Nanobody design against a bacterial DUF1540 domain-containing protein

The target, a DUF1540 domain-containing protein: MNDMPPVIRCDATTCFFNRNNNCHAPAINVGGPHPECDTFTTESRHIGRREGSMVGACHVRDCRWNKDLLCSAQGIHVSPHSNHADCTTFEKV

The starting binder, a nanobody numbered sequentially along its chain: QVQLQESGGGLVQAGGSLRLSCAVSGITFSLYNMYWYRQAPGKQRELVAIIFSYGFTIYADSAKGRFTISRDNTKNTVYLQMDNLKPEDTAVYYCNANRRGNNYWGQGTQVTVSS

Co-folded model of the target and the binder:
Amino acid sequence: MNDMPPVIRCDATTCFFNRNNNCHAPAINVGGPHPECDTFTTESRHIGRREGSMVGACHVRDCRWNKDLLCSAQGIHVSPHSNHADCTTFEKV
Amino acid sequence: QVQLQESGGGLVQAGGSLRLSCAVSGITFSLYNMYWYRQAPGKQRELVAIIFSYGFTIYADSAKGRFTISRDNTKNTVYLQMDNLKPEDTAVYYCNANRRGNNYWGQGTQVTVSS
């Protein structure tokens, strides 16, 4: 799959871009070494575009799905973890 | 130590323009999403514009068509070009840097638009 995969679901409902468990940022990056969403923010206003979001780049190099800093999964789930949000589709190689 | 320093505010007549700058130090600027907010006296802070680390932008309805957010990663600076200013744009303007839920705020710069 050569296109950016969708963010299928985001359970980080405190995120600025979250609406009804969907991400509405234009895209997210997933930063490393831990699979954190770099776009997560906890401001109180929920704003974004109408479309769902996609994964732009992923810097988690030890993820099974990482191919040259791009995600090859068919889609990802994001869930809250402590004070941030993580890609839970991550699988360590 | 992280620092965000806004500048470029001031007094301007309605219909005029201002360019705000926010110089950032103490973070890897290119990885951060940058925000402009504003707050008028007695009102809640409101979003004006976002520029993502990867270059996409989002504007609040009140800013669309009049304001342009941009960034220069070589100067660690985010800008807000404000054109066709109206008295209702009078506020303290704040820049904000966010990544992974970590927020940093500037001290704000006053913009006053006279009729």
């Amino acid at each position: 799959m050569n296109d950016m995969p969708p963010v299928i679901r985001c359970d980080a409902t405190t995120c600025f871009f979250n609406r009804n468990n969907n991400c509405h940022a234009p895209a997210i990056n997933v930063g490393g070494p831990h699979p954190e969403c770099d776009t997560f923010t906890t401001e109180s206003r929920h704003i974004g575009r109408r479309e769902g979001s996609m994964v732009g780049a992923c810097h988690v190099r030890d993820c099974r799905w990482n191919k040259d800093l791009l995600c090859s999964a068919q889609g990802i789930h994001v869930s809250p973890h402590s004070n941030h949000a993580d890609c839970t589709t991550f699988e360590k190689v | 130590q992280v620092q965000l320093q806004e500048s470029g505010g001031g007094l301007v007549q309605a219909g005029g323009s201002l360019r705000l700058s926010c110089a950032v130090s103490g973070i890897t600027f290119s990885l951060y999403n940058m925000y402009w907010y504003r707050q008028a006296p007695g009102k809640q802070r409101e979003l004006v514009a976002i520029i993502f680390s990867y270059g996409f932008t989002i504007y609040a309805d009140s800013a669309k068509g009049r304001f342009t957010i941009s960034r220069d990663n070589t100067k660690n600076t985010v800008y807000l070009q404000m054109d066709n200013l109206k008295p209702e744009d009078t506020a303290v303007y704040y820049c904000n840097a966010n990544r992974r839920g970590n927020n940093y705020w500037g001290q704000g710069t006053q913009v006053t638009v006279s009729s």

Every structure and binding effect described here is a computational prediction, not a measurement.

Problem: The starting design has no reliably modelled position on the target, so its CDR2 residue Phe52 has no known partners. Would F52D strengthen the predicted grip?

Solution: No, it weakens it, and the binder still finds no clear position. Trading an aromatic ring for a small charged group may remove useful hydrophobic surface, but no contacts are available to confirm this.

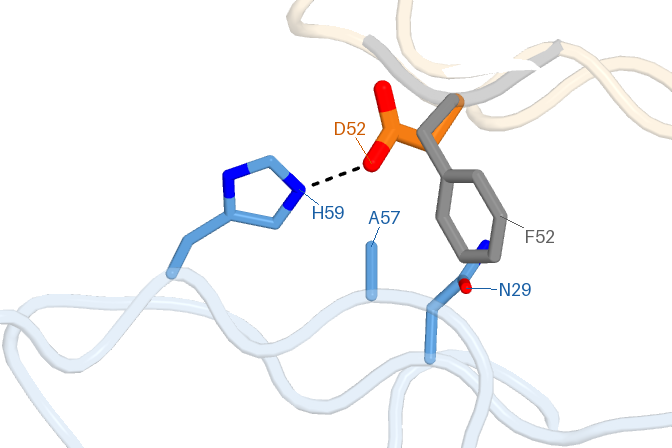
F52D near target Asn29, Ala57 and His59, with the old binder laid onto the new pose, the old side chain gray, the new one orange and target residues blue. These views use one predicted model apiece and draw its polar contacts as dashes; the text goes by what most predictions agree on, which may be fewer bonds.

Problem: Binder residues Asn33 in CDR1 and Asn103 in CDR3 also lack known partners. Could N33D and N103K together cost the starting design some predicted grip?

Solution: No, the modelled grip tightens greatly, and this becomes the working design. The binder now docks convincingly. Its Lys103 forms a salt bridge with target Glu43 and a hydrogen bond to the backbone of target Thr42, while its Asp33 only grazes target Asp38 and Thr39. The charge pairing is a plausible cause, though the swaps come together and neither can claim the credit.

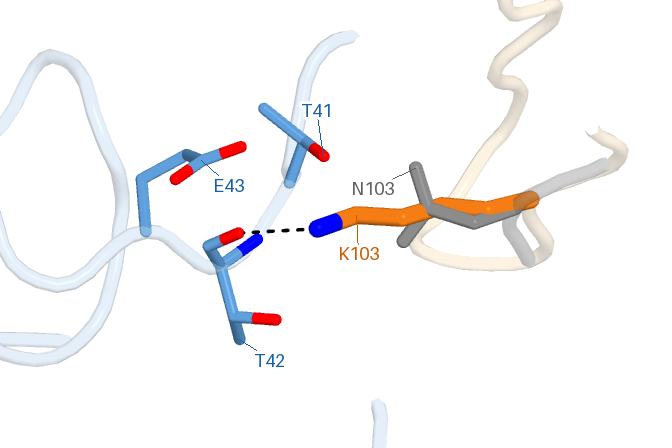
N103K with target Thr41, Thr42 and Glu43.

Problem: In CDR3, Asn102 brushes the target's His84, and Lys103 holds its Thr42 and Glu43. Is a variant with N102L and K103V worth synthesizing for tighter binding?

Solution: No, it is predicted to bind far worse, and the docking becomes uncertain. Hydrophobic side chains cannot replace the lysine's polar bonds, although either swap could be responsible.

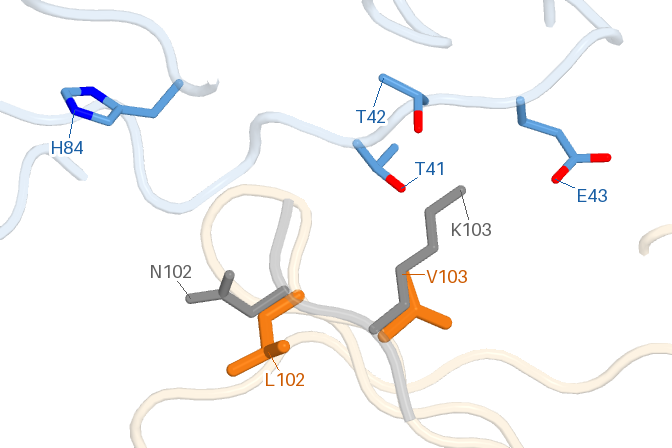
N102L and K103V with target Thr41, Thr42, Glu43 and His84.

Problem: Tyr35 in CDR1 rests against the target's Phe16 and Thr41. Should we expect Y35T to leave binding intact, or change it?

Solution: Change it, much for the worse in the model, which no longer places the binder reliably. Threonine keeps a hydroxyl but is probably too short to fill the ring's space.

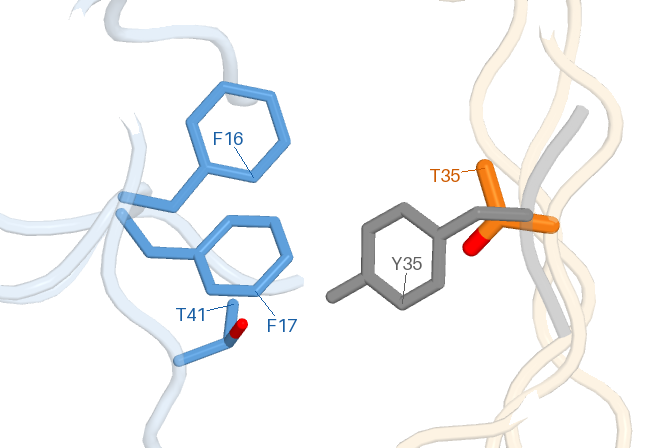
Y35T with target Phe16, Phe17 and Thr41.

Problem: Arg100 in CDR3 forms salt bridges with the target's Glu36 and Asp38, lies against its Gly31, and hydrogen bonds to its Gly32 backbone. The arginine's own backbone bonds to target Asp38 and His84. Would R100V strengthen the predicted grip?

Solution: No, it weakens it sharply, leaving no dependable pose. Valine has neither the reach nor the positive charge that this acidic patch seems to need.

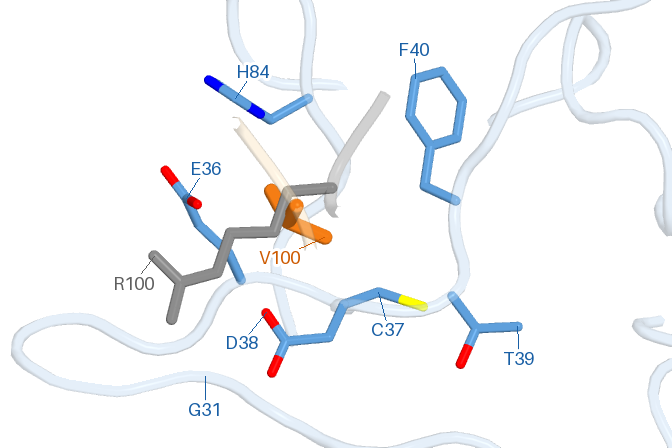
R100V with target Gly31, Glu36, Asp38, His84 and nearby residues.

Problem: Phe56 in CDR2 leans on the target's Pro26. Could F56W cost the binder some of its grip?

Solution: No, the predicted grip stays about as before, and the working design keeps Phe56. Tryptophan preserves the contact and also reaches target Arg49. There appears to be room for a larger ring, but little reward.

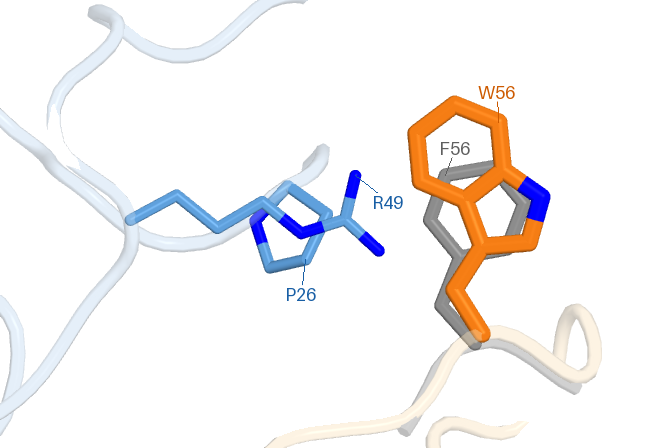
F56W with target Pro26 and Arg49.

Problem: Lys103 in CDR3 bonds to the target's Thr42 backbone and pairs with its Glu43. Is the K103E variant worth synthesizing?

Solution: No, it is expected to bind far worse, and the model loses its clear placement. Reversing the charge probably sets the binder's glutamate against the target's. This single swap shows that position 103 matters in its own right.

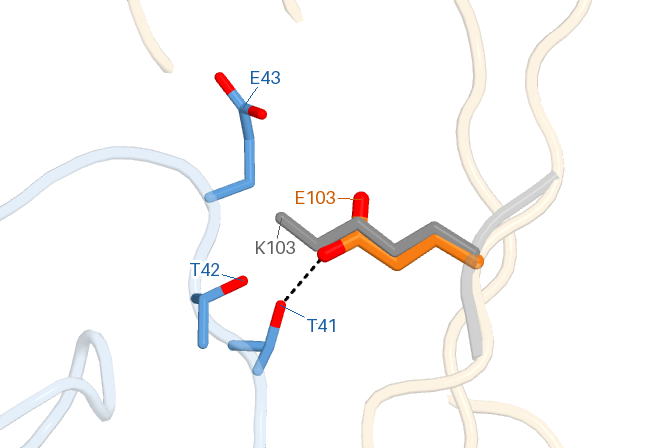
K103E with target Thr41, Thr42 and Glu43.

Problem: Gly101 in CDR3 makes a backbone-to-backbone hydrogen bond with the target's Phe40. Should we expect G101D to leave binding intact, or change it?

Solution: Change it, for the better in the prediction, so Asp101 joins the working design. The backbone bond survives, and the new residue nestles against target Phe40, Thr41 and Thr42, hydrogen bonding to both the side chain and backbone of Thr42. A short carboxylate seems well placed to accept bonds that glycine leaves unmade.

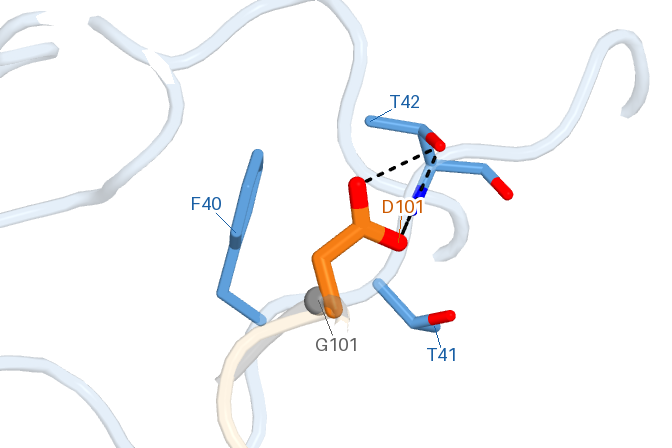
G101D with target Phe40, Thr41 and Thr42.

Problem: Next door, the binder's Arg100 still engages the target's Gly31, Gly32, Glu36 and Asp38. Would R100L strengthen the modelled grip?

Solution: No, it weakens it greatly, and no trustworthy pose remains. Leucine is longer than valine yet also fails, suggesting that hydrophobic bulk cannot stand in for arginine's charged tip.

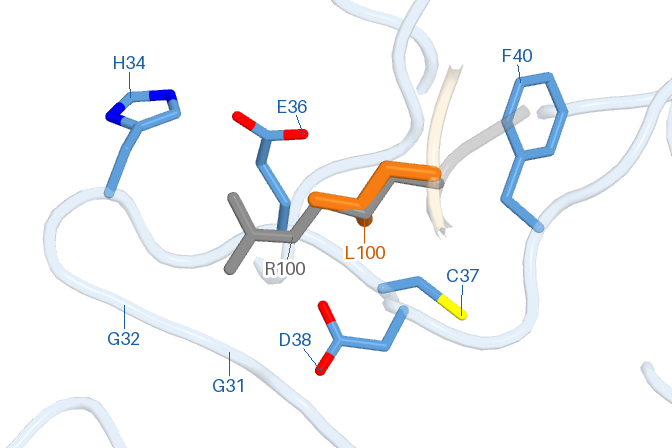
R100L with target Gly31, Gly32, Glu36, Asp38 and nearby residues, the variant laid onto the earlier pose.

Problem: In the working design, Phe52 of CDR2 sits against the target's Phe17, Ala25, Pro26 and Thr39. Could F52L cost the binder some of its grip?

Solution: Yes, the predicted grip loosens. Leucine keeps only the Pro26 contact. The binder's Lys103 regains a salt bridge to target Glu43 that had lapsed, but this does not compensate. Since aspartate also does worse here, the broad ring probably matters.

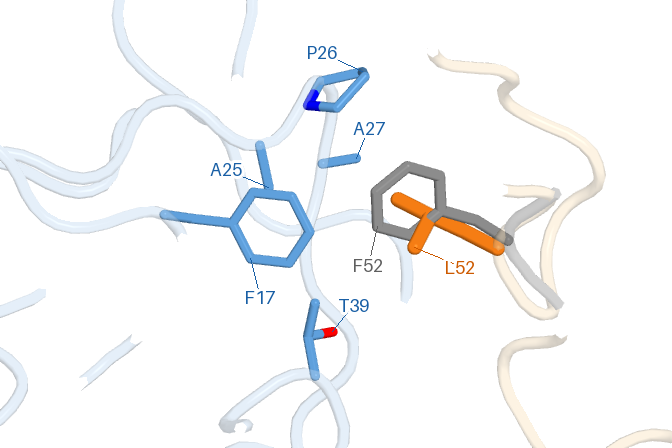
F52L with target Phe17, Ala25, Pro26, Ala27 and Thr39.

Problem: Ile58 in CDR2 touches the target's Pro26, Ile47 and Gly48. Is the I58Y variant worth synthesizing?

Solution: Yes, likely so: predicted binding improves, and the working design takes Tyr58. The ring lies against target Ile47 and Arg49, and its flat face may suit their aliphatic portions. That apparently outweighs losses elsewhere, as binder Tyr35 leaves target Phe16 and binder Leu47 leaves target Ile47.

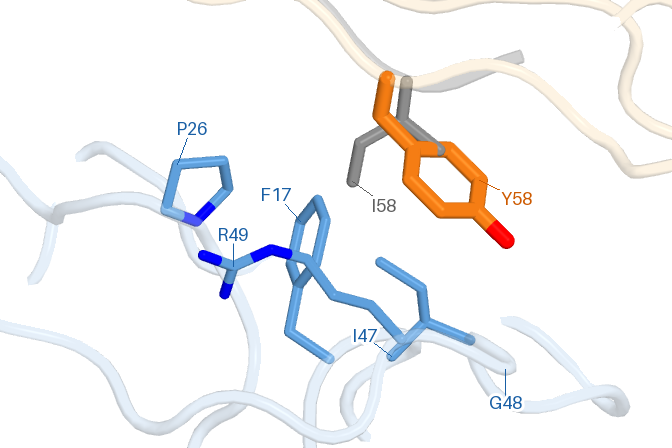
I58Y with target Phe17, Pro26, Ile47, Gly48 and Arg49.

Problem: Asp33 in CDR1 makes only glancing contact with the target's Asp38 and Thr39. Should we expect D33H to leave binding intact, or change it?

Solution: Change it, for the worse in the model. Histidine hydrogen bonds to the target's Asp38 backbone and Thr39, while binder Tyr54 and Asp101 gain bonds to target Thr39 and Thr41, respectively. However, binder Asn98 loses its bond to the target's Phe40 backbone, and binder Arg100 lets go of target Gly31 and Gly32. The larger side chain may nudge CDR3 out of place, losing more than it gains.

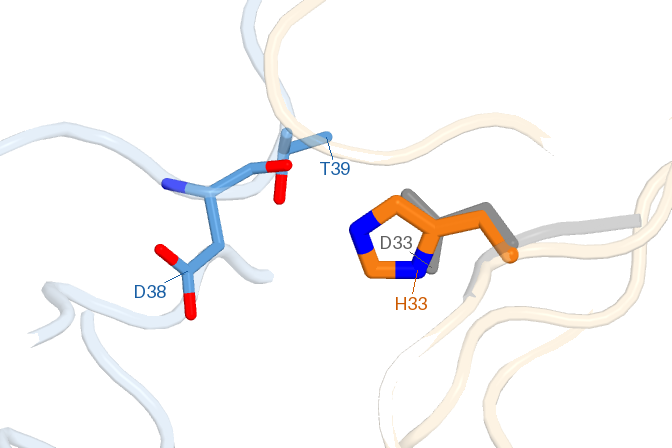
D33H with target Asp38 and Thr39.

Problem: Asp101 in CDR3 bonds to the target's Phe40 backbone and Thr42, and touches its Thr41. Would D101P strengthen the predicted grip?

Solution: No, it weakens it severely, and the binder's placement becomes doubtful. Proline has neither a backbone NH nor a polar side chain, so it probably cannot sustain these bonds, and it may distort the loop.

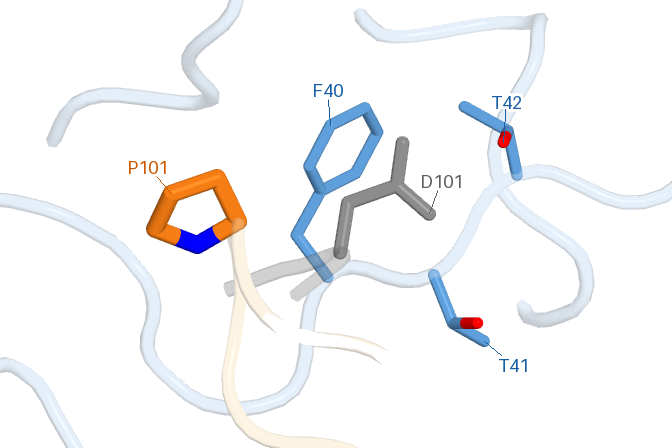
D101P with target Phe40, Thr41 and Thr42, the variant laid onto the earlier pose.

Problem: Arg99 in CDR3 lies against the target's Asp38 and forms a salt bridge with it. Could R99N cost the binder some of its grip?

Solution: Yes, the computed grip loosens greatly, with no settled pose. Asparagine is polar but short and neutral, so the acidic patch likely needs charge or reach from this position too.

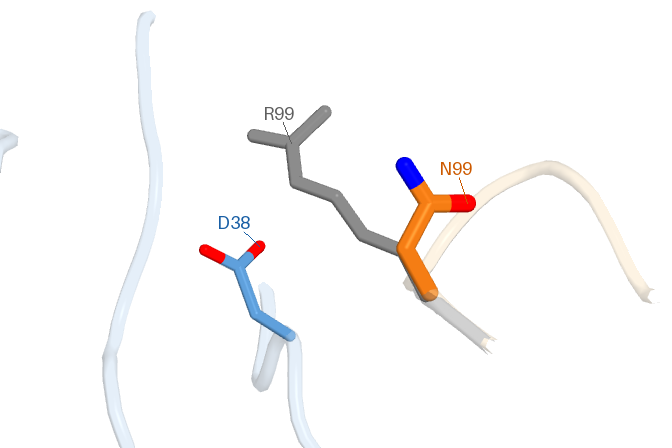
R99N with target Asp38, the variant laid onto the earlier pose.

Problem: The binder's Asp101 fits along target Phe40, Thr41 and Thr42. Is the D101E variant, with the same charge, worth synthesizing?

Solution: No, it is predicted to bind far worse. Glutamate merely skims target Phe40 and Asn83, and binder Asn98 loses its bond to the Phe40 backbone. An extra methylene seems to carry the carboxylate past its partners, so charge alone is not enough.

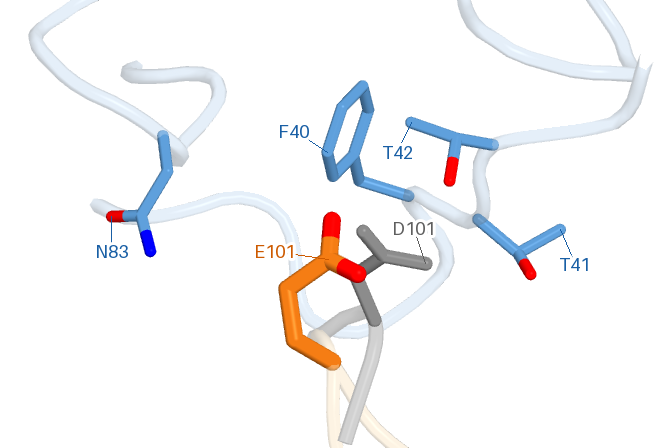
D101E with target Phe40, Thr41, Thr42 and Asn83.

Problem: Tyr58 in CDR2 rests on the target's Ile47 and Arg49. Should we expect Y58V to leave binding intact, or change it?

Solution: Change it, for the worse in the prediction. Valine touches only target Pro26, and a new contact between binder Tyr35 and target Phe17 does not make up the difference. Like isoleucine, valine misses Arg49, which suggests that reach counts here.

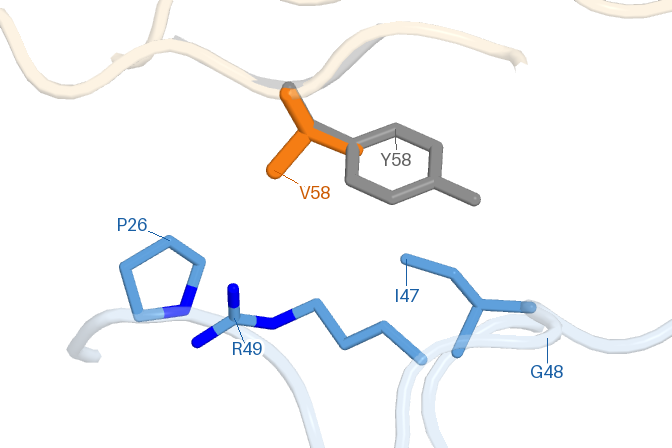
Y58V with target Pro26, Ile47, Gly48 and Arg49.

Problem: In CDR3, Asn98 hydrogen bonds to the target's Phe40 backbone and Thr41, while Asp101 bonds to the same backbone and to target Thr42. Would N98L with D101T strengthen the predicted grip?

Solution: No, the pair weakens it greatly, and the model cannot dock the binder with any certainty. Leucine's side chain cannot hydrogen bond, and threonine lacks the carboxylate, but their separate effects are unknown.

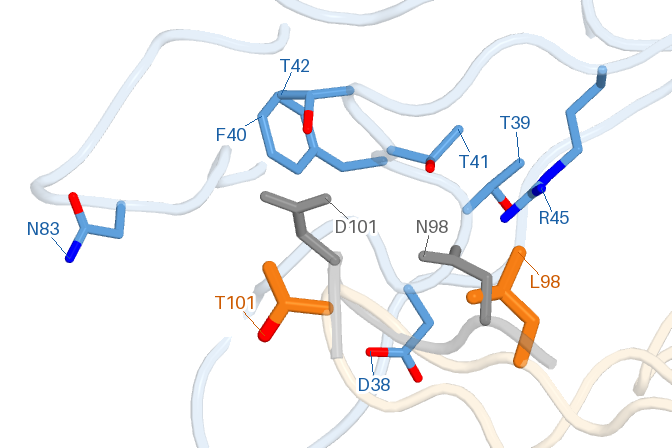
N98L and D101T with target Phe40, Thr41, Thr42 and nearby residues.

The best design overall carries N33D, I58Y, G101D and N103K. It has a confidently modelled interface and is predicted to bind far better than the start.

Its sequence: QVQLQESGGGLVQAGGSLRLSCAVSGITFSLYDMYWYRQAPGKQRELVAIIFSYGFTYYADSAKGRFTISRDNTKNTVYLQMDNLKPEDTAVYYCNANRRDNKYWGQGTQVTVSS

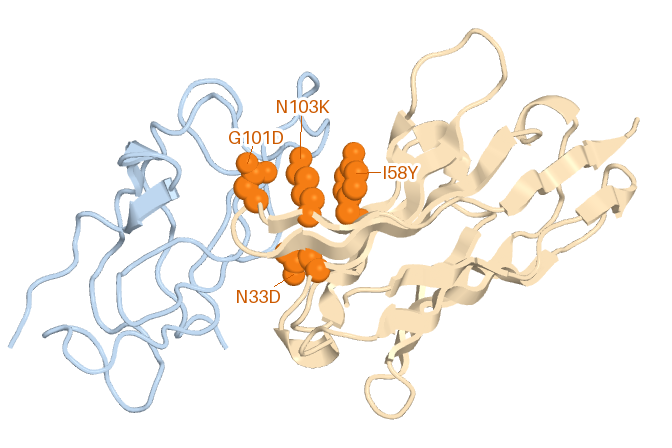
The final complex, with the target pale blue, the binder pale orange and side chains that differ from the start as orange spheres.

Against this target's loops, the predictions favor a charged, polar CDR3. The binder's Arg99 and Arg100 supply long, positive side chains for target Glu36 and Asp38. Its Asn98 and Asp101 supply short hydrogen-bonding groups along target Phe40 to Thr42. Lysine is favored at binder position 103, where it finally bonds to target Thr41 and the Thr42 backbone, with its salt bridge to Glu43 present only in some models.

In CDR2, the predictions favor aromatic rings: Phe52 on target Phe17, Pro26 and Thr39, phenylalanine or tryptophan at position 56 on target Pro26, and Tyr58 on target Ile47 and Arg49. In CDR1 they favor keeping Tyr35, although the final contacts do not explain why, and aspartate over histidine at position 33. Binder residues Tyr37, Leu47, Ile50 and Tyr54 also touch the target but are untested.

The predictions argue against neutral replacements for the binder's arginines, a negative charge at position 103, proline or glutamate at position 101, and smaller side chains at positions 35, 52 and 58. They also disfavor new contacts that come at the expense of CDR3's hold on the target.